An aspartate on a strand of the target draws contacts from every CDR loop of the starting nanobody. That target is a WGR domain-containing protein from Corallococcus, possibly a single domain of it.

Target: MSHFLANEALRSVVLYHPKPTEGWRYAVYTRKGGILDGRLLDSTPSTSFDEAQARMEQKLVELFGRPSTLRWEETSPGWWTGEALDGEA

Starting nanobody: QVQLVESGGGLVQAGDSLRLSCAASGRGFSDYYMGWFRQALGKEREFVAVISSSGGRTYYTDSVKGRFTISRDNAKNTVYLQMNSLKPEDTAVYYCARDEMVLISSSGVEAPDAYWGQGTQVTVSS

This is the structural model for those sequences.
Amino acid sequence: MSHFLANEALRSVVLYHPKPTEGWRYAVYTRKGGILDGRLLDSTPSTSFDEAQARMEQKLVELFGRPSTLRWEETSPGWWTGEALDGEA
Amino acid sequence: QVQLVESGGGLVQAGDSLRLSCAASGRGFSDYYMGWFRQALGKEREFVAVISSSGGRTYYTDSVKGRFTISRDNAKNTVYLQMNSLKPEDTAVYYCARDEMVLISSSGVEAPDAYWGQGTQVTVSS
Repeated sequence: MSHFLANEALRSVVLYHPKPTEGWRYAVYTRKGGILDGRLLDSTPSTSFDEAQARMEQKLVELFGRPSTLRWEETSPGWWTGEALDGEA
Repeated sequence: QVQLVESGGGLVQAGDSLRLSCAASGRGFSDYYMGWFRQALGKEREFVAVISSSGGRTYYTDSVKGRFTISRDNAKNTVYLQMNSLKPEDTAVYYCARDEMVLISSSGVEAPDAYWGQGTQVTVSS
């Protein structure tokens, strides 16, 4: 997926567990209203947020072709939102 | 390694129904989006339908909404496309797709990193 989102601007990412027995999922929101929805395939229920965050940020570099600066906040138990600092709305 | 094997295509008349099946090999089927795309002669492959890993979310292209239904059976590693009220415009090779992610936008649904089946021909005569 070589820079699939290179022409898009990142708005935010939600990183979460869909169920306590499953690994992590993500939703990447672009400024034009696109949603890239997926799963961190190598993650498990025991994968920490720090590891999931690191993998997610690496994937964002691969998707956008450039680094992103995000401010992460746990918005509810097991649900994290990373807001893009460069593209604050 | 994953393989996707489509079946259920054929020649039918307008107004008929067909059910396509896609059997997936390998582990982790329940971790993936599954979908159907189609390619008519001389056209680019286009999105038809996609279903989330749990089956709780489905998306359809406008031209098939209300006529086609995507479903999955995670115990059988199989995804289905029920196609009702078929039209000549539905004539295409139908491809099963598996992807860890999908992009949902006003332009439709894209599968950026899809693994594709071989395709099955659906031909709808008037």

The aspartate is the target's D37. Numbering runs sequentially along each chain, without an antibody scheme. Every structure and binding verdict here comes from computation rather than experiment. Each round makes substitutions in the nanobody and compares the result with the reference, the best design so far.

Q: Y33 in CDR1 hydrogen-bonds to and lies against the target's D37. R57 in CDR2 forms a salt bridge with D37, near the target's like-charged R25. Do Y33→H and R57→V undermine the reference?

A: Yes, severely, in the prediction. No reliable pose emerges. Disturbing both partners of D37 may be too much, though neither substitution can be blamed alone.

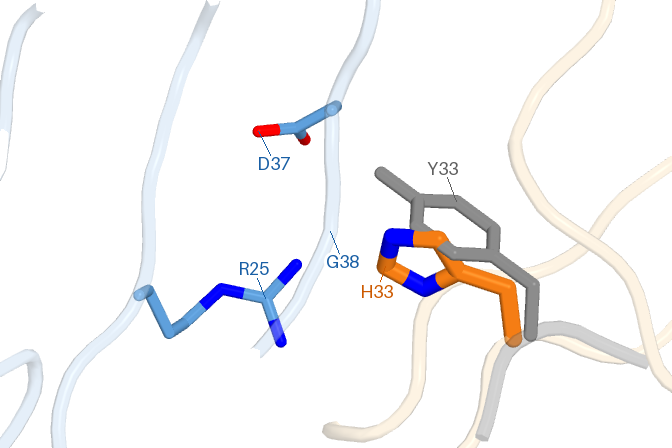
Y33→H, laid onto the earlier pose near R25, D37 and G38, with the old side chain gray, the new one orange and target residues blue. Here and below, any dashes link polar atoms that lie close in one sampled model; the text goes by what most predictions agree on, which may be fewer bonds.

Q: S53 in CDR2 hydrogen-bonds to the target's R25, and E110 in CDR3 rests on its F4. Are S53→A and E110→M expected to increase affinity?

A: No change is expected, so the reference stays. A53 has no lasting contact, while M110 still meets F4. Both changes may be harmless, or they may cancel.

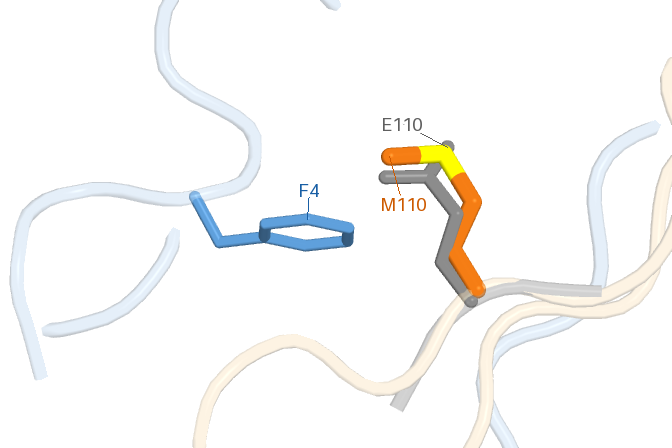
E110→M beside the target's F4.

Q: With Y33→H alone, replacing the tyrosine on the target's D37, is binding tightened or loosened?

A: Loosened, by the look of the model. H33 hydrogen-bonds to the backbone of D37 but no longer packs against it. The smaller ring probably lacks tyrosine's reach.

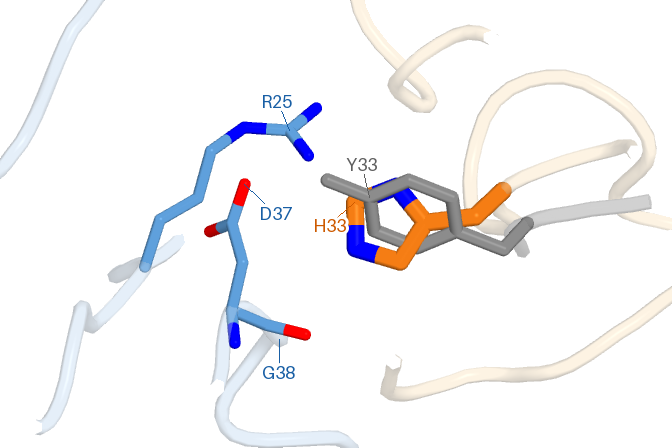
Y33→H with the target's R25, D37 and G38.

Q: P112 in CDR3 sits against the target's F4. Does P112→A undermine the reference?

A: Yes, the predicted loss is large, and the pose becomes uncertain. Proline stacks well on aromatic rings and stiffens loops, and alanine probably gives up both benefits.

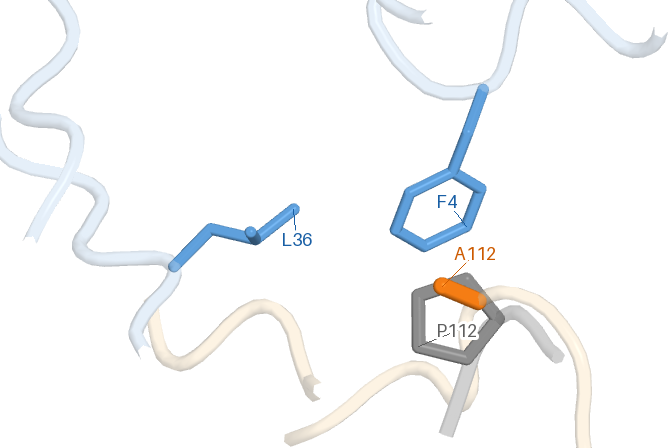
P112→A near the target's F4 and L36.

Q: Is E110→D, shortening another side chain on the target's F4, expected to increase affinity?

A: No, a decrease is expected. D110 still touches F4, but perhaps offers the ring less nonpolar surface than glutamate or methionine.

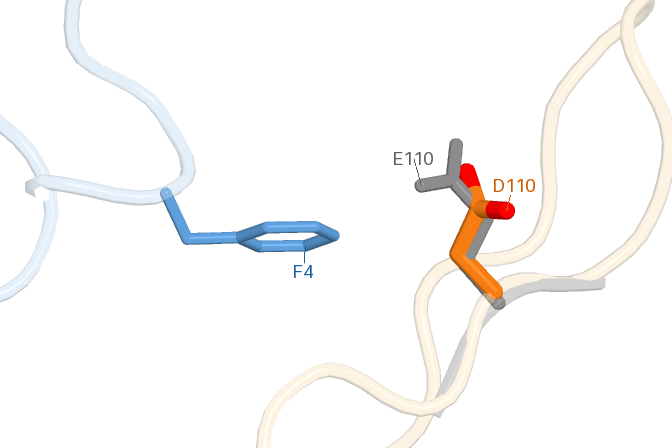
E110→D beside the target's F4.

Q: D31 in CDR1 forms a salt bridge with the target's R39, and L103 in CDR3 nestles against its F4, G34 and L36. With D31→T and L103→P, is binding tightened or loosened?

A: Much loosened, the model suggests, with no dependable pose. Proline could distort the backbone between V102 and I104, which pair with the target's strand, but its effect is not isolated.

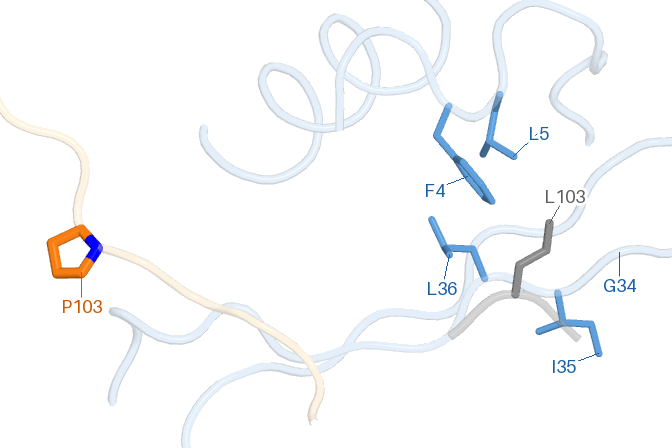
L103→P, laid onto the earlier pose among the target's F4, L5, G34, I35 and L36.

Q: Y33 holds the target's D37, and P112 meets its F4. Do Y33→F and P112→A together undermine the reference?

A: Yes, predicted binding falls, and the pose is unresolved. Phenylalanine lacks the hydroxyl that could bond to D37, yet the pair fares less badly than P112→A alone. The contacts do not explain why.

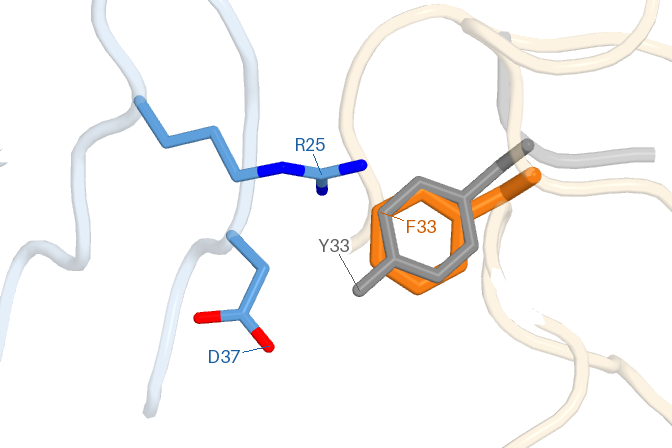
Y33→F near the target's R25 and D37.

Q: Is D31→R, reversing the charge that pairs with the target's R39, expected to increase affinity?

A: No change is expected, and D31 stays. R31 lies along the target's L41 and hydrogen-bonds to its backbone, which may repay the lost salt bridge.

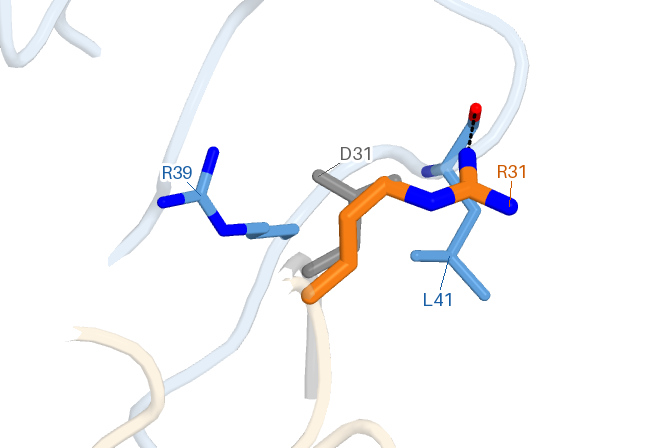
D31→R with the target's R39 and L41.

Q: With S53→G, removing the hydroxyl that bonds to the target's R25, is binding tightened or loosened?

A: Tightened, according to the prediction, and this becomes the reference. G53 makes no steady contact, so contacts alone do not explain the gain. Glycine may give CDR2 room or flexibility that serine and alanine cannot.

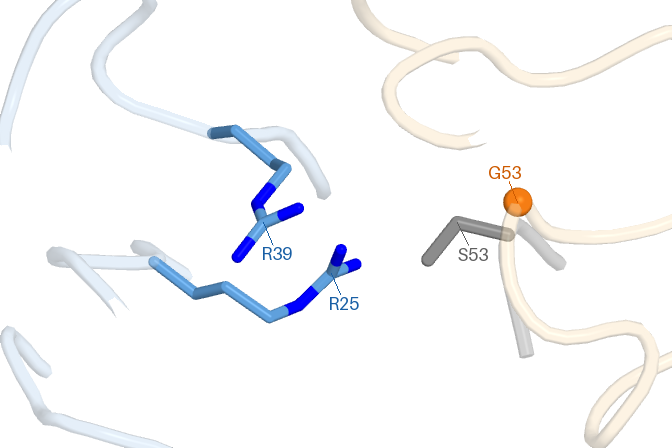
S53→G near the target's R25 and R39.

Q: L103 now touches the target's F4, G34, I35 and L36. Does L103→Q undermine the new reference?

A: Yes, heavily, as modelled. Q103 keeps F4 and L36 but loses G34 and I35. A polar amide probably suits this greasy patch poorly. Elsewhere, the nanobody's R57 no longer sits close to the target's R25, but any relief from repulsion is not enough.

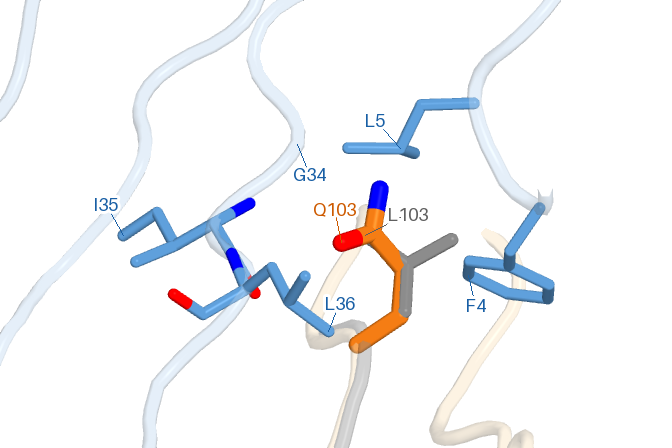
L103→Q among the target's F4, L5, G34, I35 and L36.

Q: Y32 in CDR1 leans on the target's L41. Is Y32→H expected to increase affinity?

A: No, a decrease is expected. H32 only grazes L41, suggesting that a smaller, more polar ring covers the leucine less well.

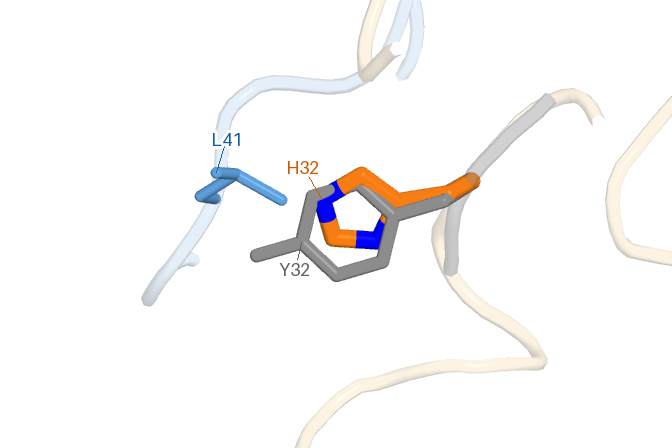
Y32→H beside the target's L41.

Q: M101 in CDR3 fits against the target's M1 and L36. With M101→L, is binding tightened or loosened?

A: Greatly loosened, in the prediction, and no trustworthy pose is found. Both residues are hydrophobic, so shape is the likely issue: branched leucine may not fit where slender methionine does.

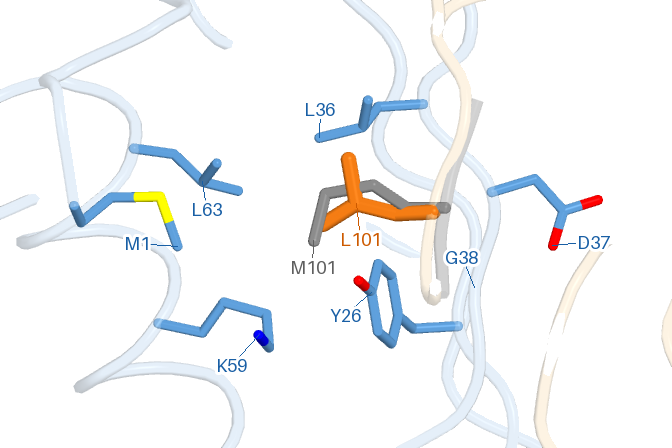
M101→L amid target residues including M1, Y26, L36, K59 and L63.

Q: Does Y32→L, replacing the ring on the target's L41 with an aliphatic side chain, undermine the reference?

A: Yes, a steep drop is predicted. L32 still packs against L41, so the contacts leave this unexplained. Given the histidine result, a large aromatic ring may matter, perhaps also for shaping CDR1.

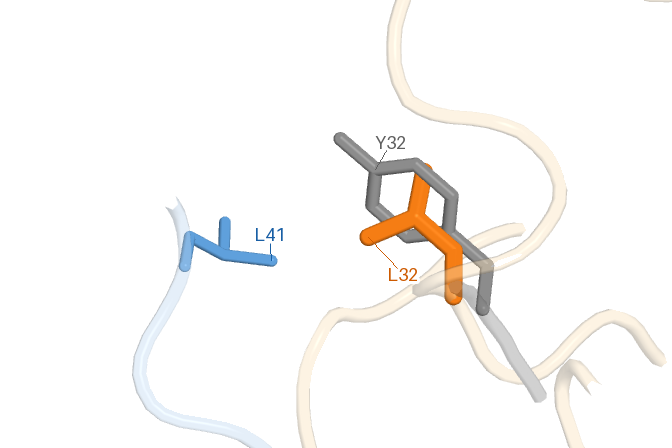
Y32→L beside the target's L41.

Q: V102 in CDR3 makes a backbone-to-backbone hydrogen bond with the target's D37. Is V102→Y expected to increase affinity?

A: No, a large decrease is expected, with the pose left in doubt. Valine favors strand geometry, and bulky tyrosine may crowd the pairing.

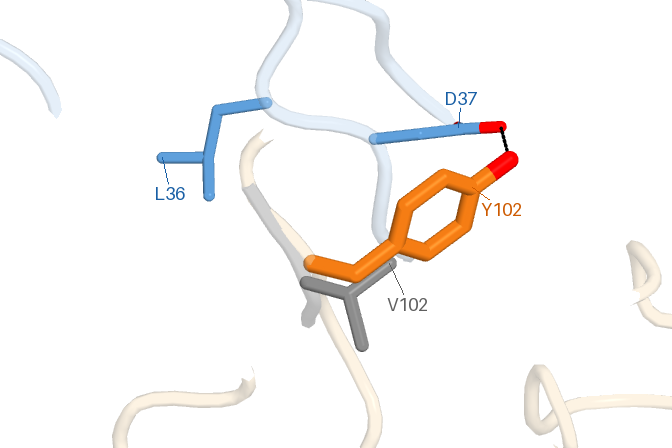
V102→Y near the target's L36 and D37.

Q: S105 in CDR3 just brushes the target's G34. With S105→G, is binding tightened or loosened?

A: Loosened, by the look of the model. G105 has no persistent contact. So little contact is lost that extra loop flexibility may be the real cost.

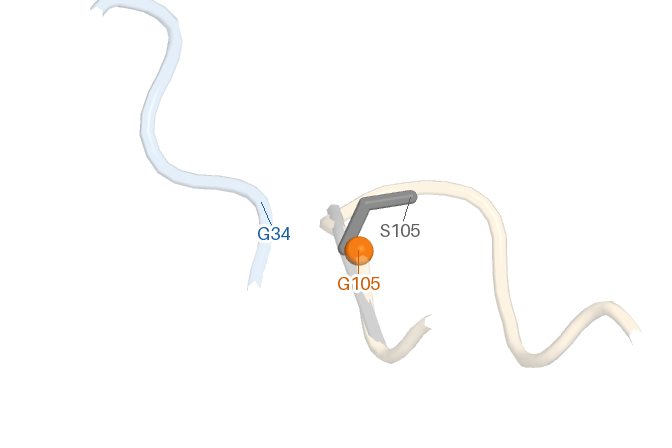
S105→G near the target's G34.

Q: R57 pairs with the target's D37, and L103 covers its F4 and G34 through L36. Do R57→S and L103→G undermine the reference?

A: Yes, sharply, in the prediction, and no convincing pose remains. The side chains behind a salt bridge and a hydrophobic anchor go together, so their shares of the loss are unknown.

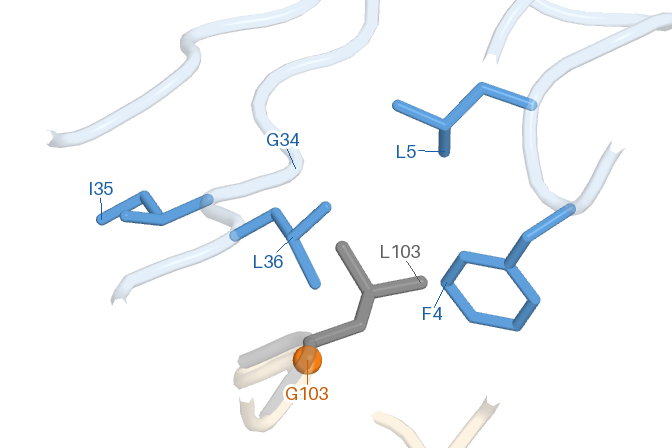
L103→G among the target's F4, L5, G34, I35 and L36.

Q: D31 both packs against and forms a salt bridge with the target's R39, while S107 in CDR3 has no regular contact. Are D31→L and S107→E expected to increase affinity?

A: Yes, an increase is expected, and both enter the reference. L31 lies against the target's R39 and L41, while E107 makes no stable contact. Nonpolar packing plausibly outweighs the salt bridge, but neither substitution is tested alone.

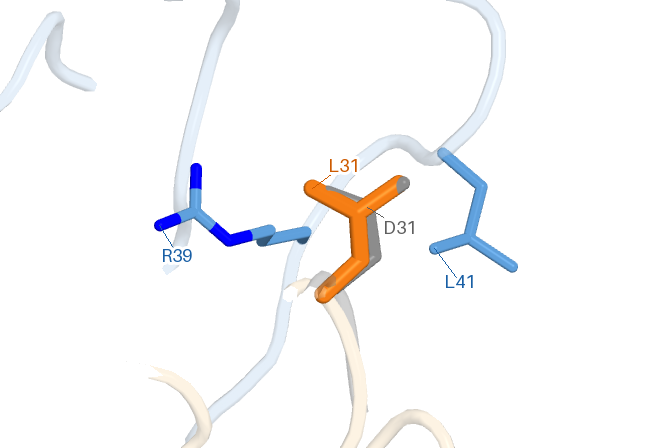
D31→L with the target's R39 and L41.

Q: With L103→W, enlarging the residue on the target's F4, G34, I35 and L36, is binding tightened or loosened?

A: Tightened, the model indicates, and the substitution is kept. W103 retains those contacts and also reaches the target's L5, E8 and T30. Its broad ring probably fills space that leucine leaves open while preserving the nonpolar character that glutamine lacks.

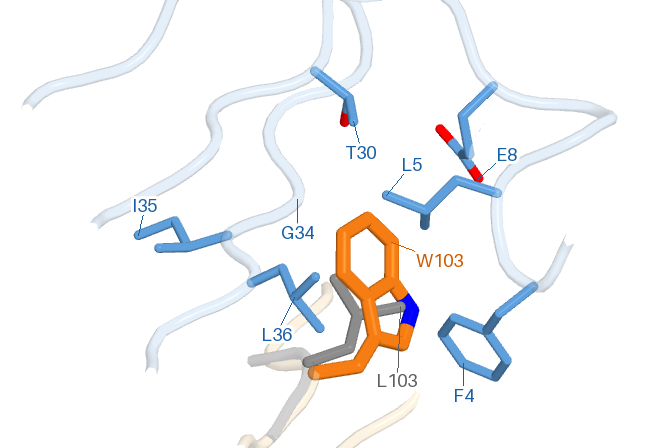
L103→W among the target's F4, L5, E8, T30, G34, I35 and L36.

The best design carries D31→L, S53→G, L103→W and S107→E. Its modelled interface is confident, and it is predicted to bind far better than the start.

Final nanobody: QVQLVESGGGLVQAGDSLRLSCAASGRGFSLYYMGWFRQALGKEREFVAVISGSGGRTYYTDSVKGRFTISRDNAKNTVYLQMNSLKPEDTAVYYCARDEMVWISSEGVEAPDAYWGQGTQVTVSS

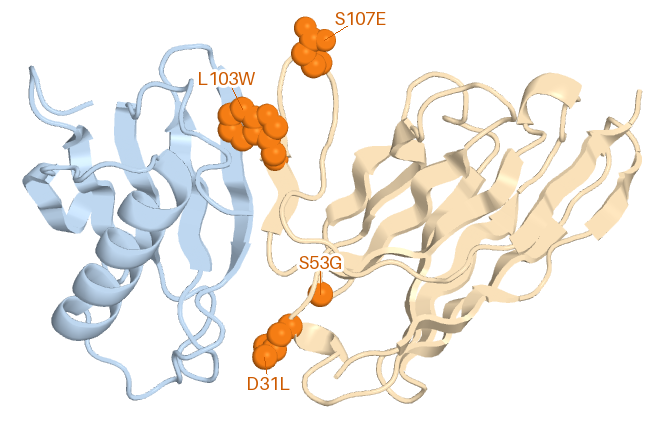
The final complex, with the target pale blue, the nanobody pale orange and side chains that differ from the start as orange spheres.

So what does this target want? The predictions favor a CDR3 whose V102 and I104 pair backbone to backbone with the target's D37 and I35. Around that pairing, they favor a large hydrophobic residue at 103, tryptophan being the best tried, and a flexible methionine at 101 against the target's M1 and L36. The target's F4 is best covered by P112 and a long side chain at 110.

The favored design also holds the target's D37 with Y33 and R57, and its K59 with a salt bridge from E100. It covers the target's L41 with Y32, E100 and L31, although an acid at 31 and a hydrogen bond from 53 both appear dispensable, and glycine does best at 53.

The predictions argue against a polar amide at 103, bulk at 102, leucine at 101, smaller replacements for either CDR1 tyrosine, aspartate at 110, and loosening CDR3 with glycine at 105 or alanine at 112.